The target is a DUF2922 domain-containing protein from Lachnospiraceae.

Target sequence: MEITKRSLVLVFGTPAGKEETITISNPGESLEGTQIKAVMDTVLATGAVGEKSAVDSIVGAKYVIQQVDEVNLEQA

Starting nanobody, numbered sequentially: QVQLVESGGGLVQAGGSLRLSCAASGSGFVPLRMGWYRQAPGKQRELVAAINIFGGTRYADSVKGRFTLSRDNAKNTVYLQMNSLKPEDTAVYYCNVDAGRSYWGQGTQVTVSS

Structure prediction before any mutation:
């Protein structure tokens, strides 16, 4: 059983009521919520990342972890 | 948009050191990941080192223990300290910034003589 990917997903709201996300792969260990919030505040002040859509609010942040368990298909 | 200013390349003898700098400037961007790629003649461009906005780093196996990447978020600048240089490190080094879109520098030549 192996964790193959650990990502931090930052979730923002738009004026149209949709959500936009920013995903940071391998974000580092032991991040505090205040560190993550500071980056999210910087994104709000800048207004756009990637898709050029304005974001106007913070929805939240979450870790997404991908794990792969390989199945042995060999039989005797 | 985003402009990348690279500096620090050059010619150095094997065992020597160089420090590369890349400053990103512009408006309307957040540099989520900054780093360096390199391309030697006849080879594919490969990742050397990258650092995300939270300080998480990744290094190519061939440079671990010899190269150190750091960033100054206030200046949007990334630094690559290259120690114990080998002739195999000879390549054009390209700064890369990921801010939702990928931005590339023009490249700086690093030449390590034996």
């Amino acid at each position: 059983m192996e964790i193959t990917k650990r990502s931090l997903v930052l979730v923002f709201g738009t004026p149209a009521g949709k959500e936009e996300t920013i995903t940071i792969s391998n974000p580092g260990e032991s991040l505090e919520g205040t560190q993550i919030k500071a980056v999210m505040d910087t994104v709000l002040a800048t207004g756009a990342v990637g898709e050029k859509s304005a974001v106007d609010s913070i929805v939240g942040a979450k870790y997404v972890i991908q794990q792969v368990d390989e199945v042995n298909l060999e039989q005797a | 948009q985003v402009q990348l200013v690279e500096s620090g390349g050059g010619l150095v003898q094997a065992g020597g050191s160089l420090r590369l700098s890349c400053a990103a400037s512009g408006s309307g961007f957040v540099p989520l990941r900054m780093g360096w790629y390199r391309q030697a003649p006849g080879k594919q461009r490969e990742l050397v080192a990258a650092i995300n906005i939270f300080g998480g780093t990744r290094y190519a196996d061939s440079v671990k223990g010899r190269f150190t990447l750091s960033r100054d978020n206030a200046k949007n600048t990334v630094y690559l300290q290259m120690n114990s240089l080998k002739p195999e490190d000879t390549a054009v080094y390209y700064c890369n910034v990921d801010a939702g879109r990928s931005y590339w520098g023009q490249g700086t030549q690093v030449t390590v003589s034996s």

Every structure and binding outcome here is a computed prediction, with no laboratory measurement behind it.

Is the target predicted to be bound less tightly after G28H? The binder's G28, in CDR1, only grazes target T46. The prediction is no, about as tightly as by the starting design, which remains the parent. Histidine also just grazes T46, so the added ring seems to find little to hold.

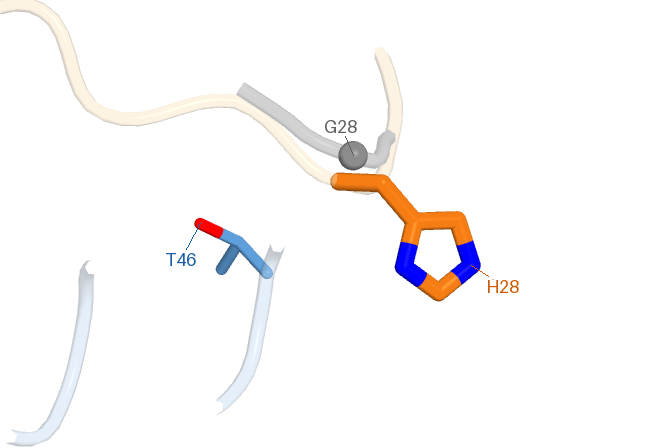
G28H beside target T46, with the old side chain in gray, the new one in orange and target residues in blue. These views use one predicted model apiece and draw its polar contacts as dashes; some don't hold up in repeat predictions, and the text doesn't count them.

Does N52F with G56L sacrifice predicted binding strength? In CDR2, N52 lies against target I24 and P27 and hydrogen-bonds to the backbone of N26, while G56 brushes N26 and P27. Yes, the predicted loss is large, and both mutations are dropped. The variant cannot be placed reliably. Phenylalanine cannot make asparagine's side-chain hydrogen bond, and either bulky newcomer may crowd the target's loop.

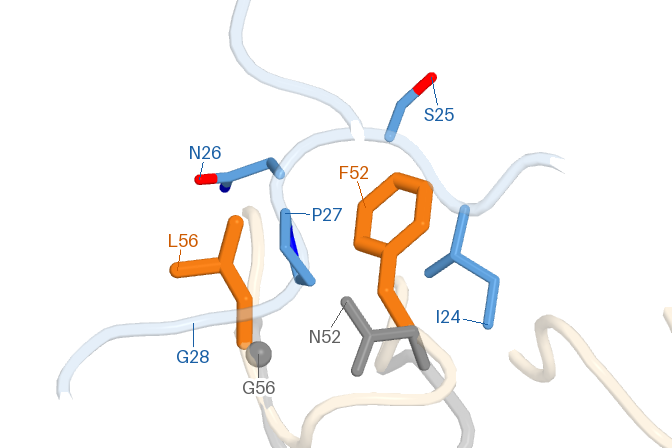
N52F and G56L, laid onto the parent's pose beside target I24 through G28.

Can I order F54Y with A99T without expecting to lose binding? The binder's F54 nestles among target L8, I24, P27, L31, I36 and V39, and A99 in CDR3 skims V49 and G50. No, predicted binding drops sharply, so the parent stays. No dependable pose emerges. Tyrosine's hydroxyl may be costly to bury among these nonpolar residues, though A99T could share the blame.

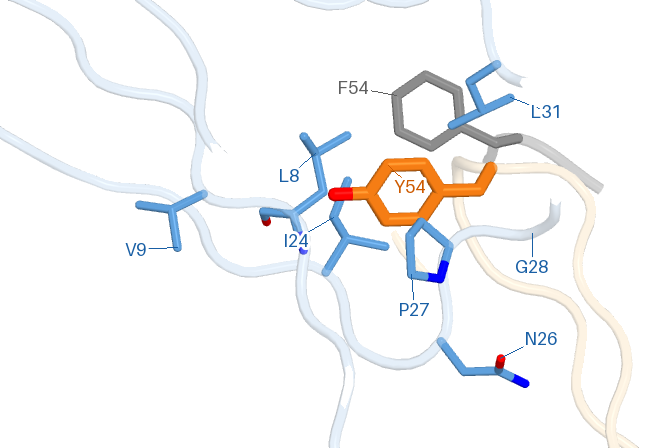
F54Y, laid onto the parent's pose near target L8, I24, P27 and L31.

How would G28R change the binder's modelled engagement with the target? The glycine has only its faint contact with target T46. Predicted engagement is essentially unchanged, and the mutation is not kept. Arginine rests on T46 and hydrogen-bonds to its backbone, but at the edge of the site such contacts may barely repay the cost of restraining a flexible side chain.

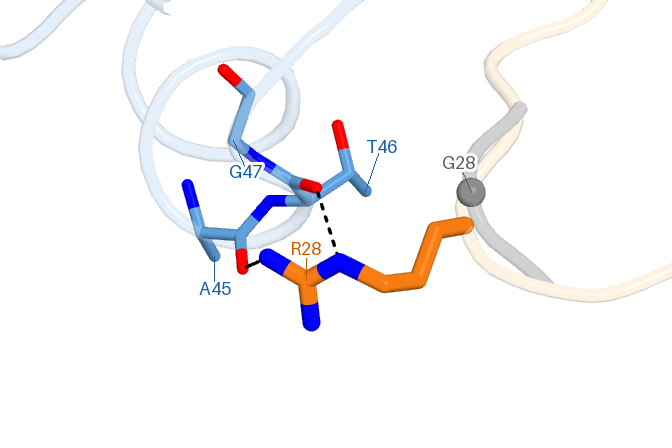
G28R beside target A45, T46 and G47.

Does G28H with L32F raise, lower or preserve predicted binding? G28 grazes target T46, and L32, also in CDR1, leans on target I22. The pair raises predicted binding and becomes the parent. H28 hydrogen-bonds to the T46 backbone, while F32 reaches V43 and V49 as well as I22. Since G28H alone made no difference, phenylalanine probably supplies the gain, its broad ring spanning a hydrophobic patch that leucine only partly covers.

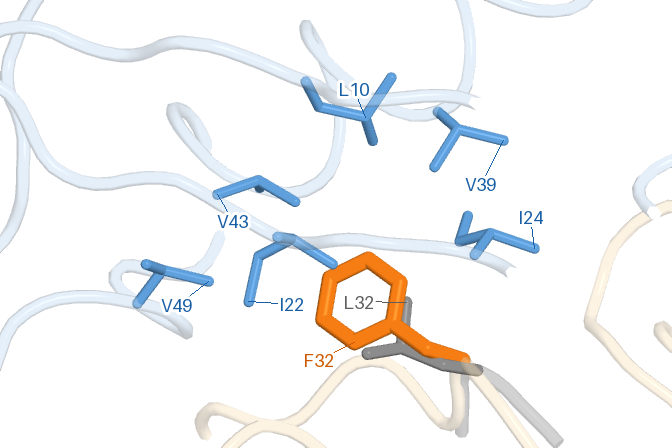
L32F among target L10, I22, I24, V39, V43 and V49.

How should R33T rank against the parent in predicted binding? The binder's R33, in CDR1, has no consistent contact with the target. The variant ranks higher and is carried forward. Threonine only brushes target I24, too little to explain the gain. Removing a long, charged side chain next to the hydrophobic contacts may help them settle.

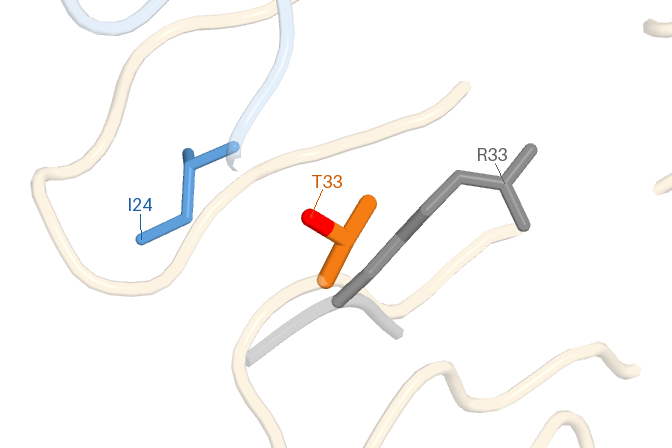
R33T beside target I24.

Is the target expected to be bound less tightly after F32L with F54I? F32 now covers target I22, I24, V39, V43 and V49, and F54 contacts L8, I24, L31, I36 and V39. Yes, far less tightly in the prediction, and both phenylalanines stay. The variant's position on the target is uncertain. Both replacements are hydrophobic but smaller, which suggests that size and shape matter too, though their separate costs are unknown.

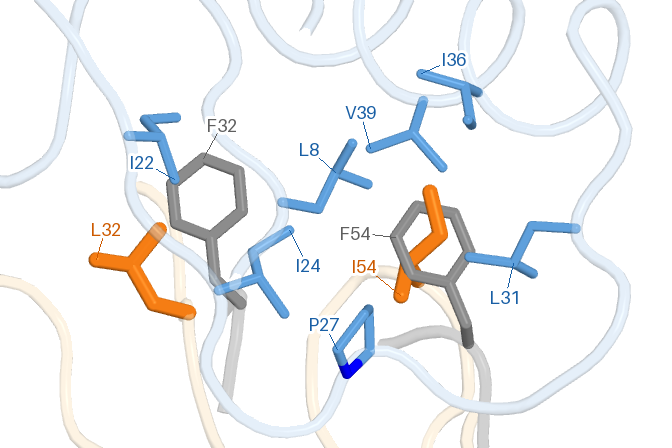
F54I and F32L near target L8, I22, I24, P27, L31, I36 and V39.

Does N52S with R58K give up any predicted strength? In CDR2, N52 touches target I24 and hydrogen-bonds to the backbone of S25 and N26, while R58 lies against N26. No, predicted strength improves, and this is the new parent. S52 sits against P27 and hydrogen-bonds to its backbone, and K58 keeps the N26 contact. The binder's G56 gains a backbone-to-backbone hydrogen bond with P27 and F32 reaches target L10, although binder T57 loses a backbone bond to N26. The shorter serine may let the two loops nestle together, but neither mutation is tested alone.

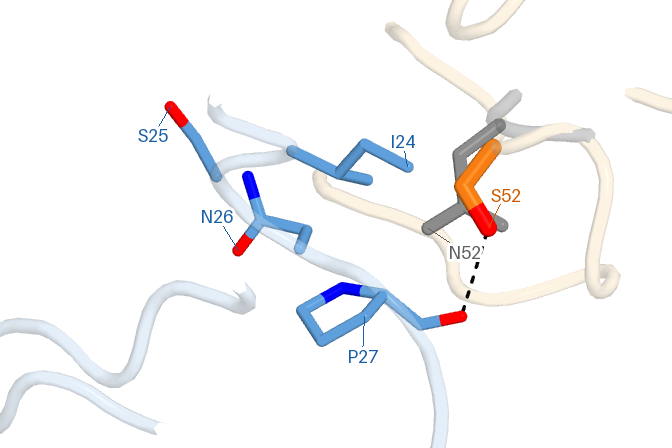
N52S beside target I24, S25, N26 and P27.

Could I order S52Q with G55A and expect binding to hold? S52 touches and hydrogen-bonds to target P27, which the binder's G55 just skims. No, predicted binding falls steeply, and the pair is discarded. No trustworthy pose is found. Glutamine may be too long for serine's niche, or alanine may strain a turn that needs glycine's flexibility.

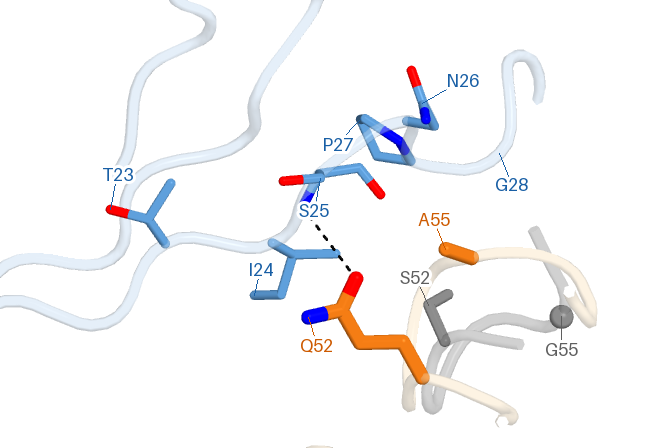
S52Q and G55A beside target T23 through G28.

What would A99S do to modelled engagement? The binder's A99 now makes a glancing contact with target A48. Predicted engagement stays about level, so the parent stands. Serine's contact with A48 is equally faint, and its hydroxyl apparently finds no partner on the target.

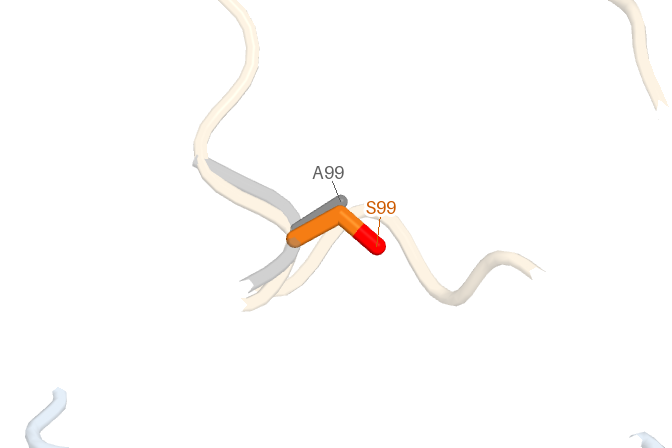
A99S, with no target residue near enough to be drawn.

Does H28P with F32L raise, lower or preserve predicted binding? H28 lightly touches target T46, G47 and A48, while F32 spans L10, I22, I24, V39, V43 and V49. The pair lowers predicted binding greatly and is set aside. P28 rests on T46, but L32 holds only I22 and I24. The binder's V30 trades target A48 for T42, and G56 loses its bond to P27, though S52 gains one to the N26 backbone. The shrunken hydrophobic contact is a likely cause, and proline may also reshape CDR1.

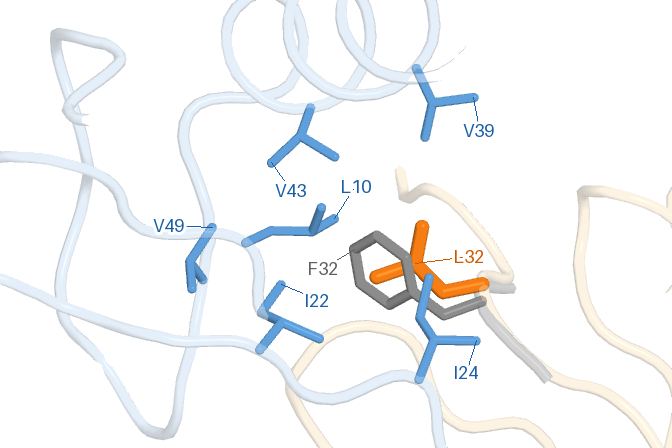
F32L among target L10, I22, I24, V39, V43 and V49.

Where should F32I with S52Y rank against the parent in predicted binding? F32 fills the target's hydrophobic patch around I22 and V43, and S52 bonds to the backbone of target P27. The variant ranks far below, leaving the parent in place. Its pose cannot be pinned down. Isoleucine probably underfills the patch while tyrosine overfills the space beside P27, and either could be enough.

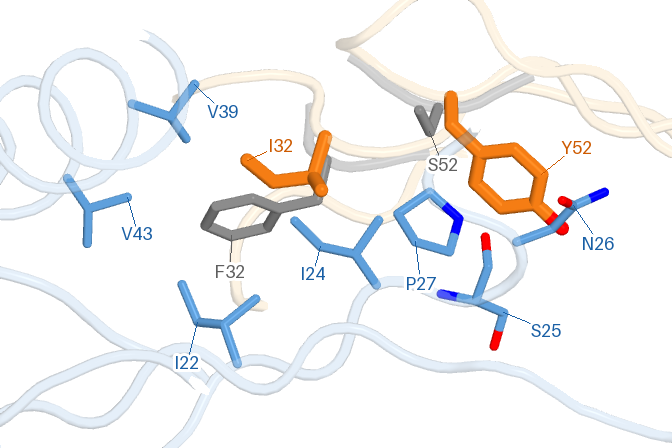
F32I and S52Y near target I22, I24 through P27, V39 and V43.

Will the target be held less tightly in the model after V30A with S52T? V30, in CDR1, presses on target V43 and A48, and S52 sits against P27. Yes, predicted binding is much weaker, and neither mutation is kept. A30 only skims V43, T46 and A48, whereas T52 retains the P27 hydrogen bond and adds contact with I24. F32 loses target L10 and V39, and F54 loses Q35. A new salt bridge from binder R101 to target E51 does not compensate. Trimming valine or adding threonine's methyl may unseat the aromatic rings.

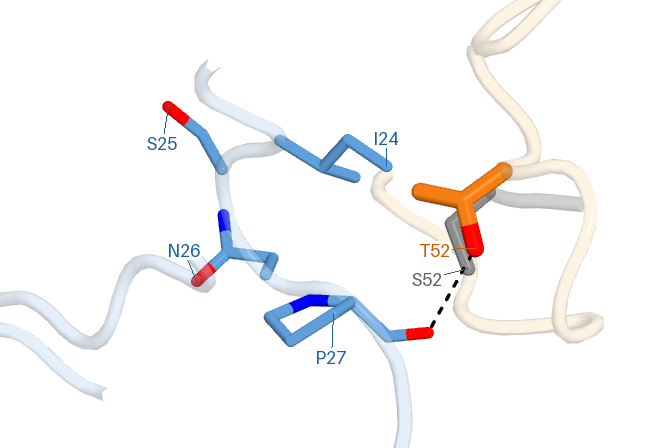
S52T beside target I24, S25, N26 and P27.

Does F29Y with G56E cost predicted binding strength? F29, in CDR1, brushes target A48, and G56 makes its backbone hydrogen bond with P27. Yes, the predicted cost is heavy, and the parent is retained. Y29 still brushes A48. E56 lies against target N26, P27 and G28 without the backbone bond, S52 loses its hold on P27, and F32 loses L10. A side chain at position 56 may wedge the loops apart.

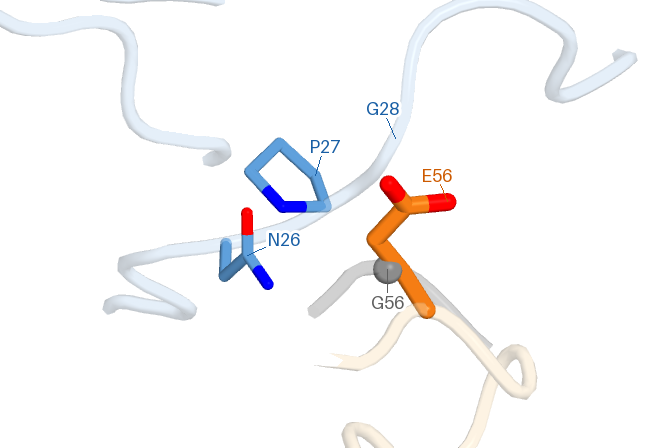
G56E beside target N26, P27 and G28.

Can I order F29Y alone without expecting weaker binding? F29 has just its light contact with target A48. Yes, binding is predicted to hold about steady, though the parent is not replaced. Tyrosine makes the same faint contact, its hydroxyl presumably left in solvent. This points to G56E as the cause of the previous trial's loss.

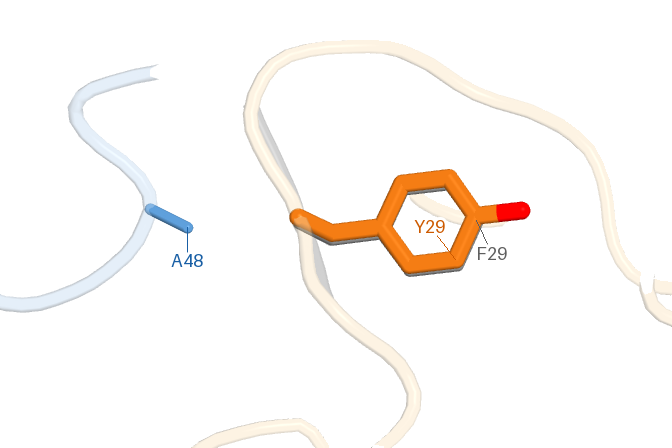
F29Y beside target A48.

How would H28N with F29E alter modelled engagement? H28 skims target T46, G47 and A48, and F29 skims A48. Predicted engagement weakens greatly, so the pair is dropped. N28 still grazes T46 and A48, but E29 has no lasting target contact and the binder shifts. V30 loses target A48, and F32 loses L10 and V49. Position 28 has accepted glycine, histidine and arginine, so losing the ring at 29, which may brace CDR1, is the likelier cause, though it is not isolated.

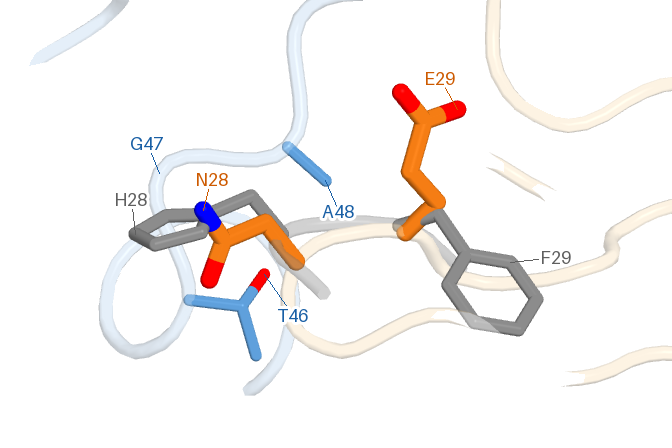
H28N and F29E beside target T46, G47 and A48.

The best design overall carries G28H, L32F, R33T, N52S and R58K. It is predicted to bind far better than the starting nanobody, with a confidently modelled interface.

Final sequence: QVQLVESGGGLVQAGGSLRLSCAASGSHFVPFTMGWYRQAPGKQRELVAAISIFGGTKYADSVKGRFTLSRDNAKNTVYLQMNSLKPEDTAVYYCNVDAGRSYWGQGTQVTVSS

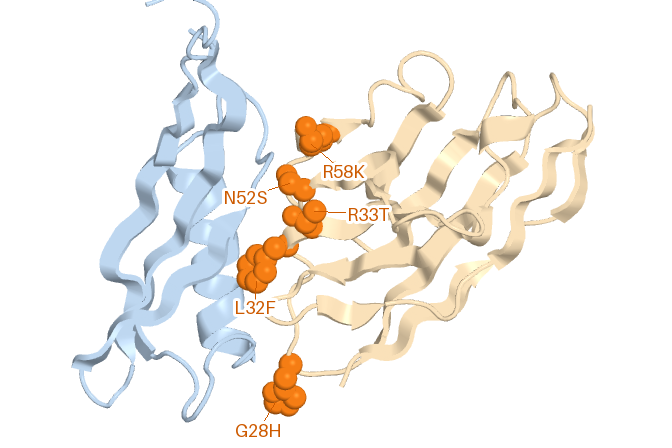
The final complex, with the target in pale blue, the binder in pale orange and the mutated side chains as orange spheres.

What does this target want from a binder? The predictions favor two phenylalanines on its hydrophobic surface: F32 across target L10, I22, I24, V39, V43 and V49, and F54 against L8, I24, L31, Q35, I36 and V39. Smaller nonpolar residues flank them, with binder V30 on V43 and A48, and I53 on V39. At the target's N26 and P27 loop, they favor a small hydrogen-bonding serine at binder position 52 and glycine at 56, both bonded to the P27 backbone, with K58 lying on N26. Threonine is preferred to arginine at 33, while the single mutations at 28, 29 and 99 offer no gain.

The predictions argue against shrinking V30 or either central phenylalanine, adding a hydroxyl to F54, putting bulk at 52, 55 or 56, and replacing the ring at 29 with a charge. These warnings come from paired mutations, so each individual cost remains an inference.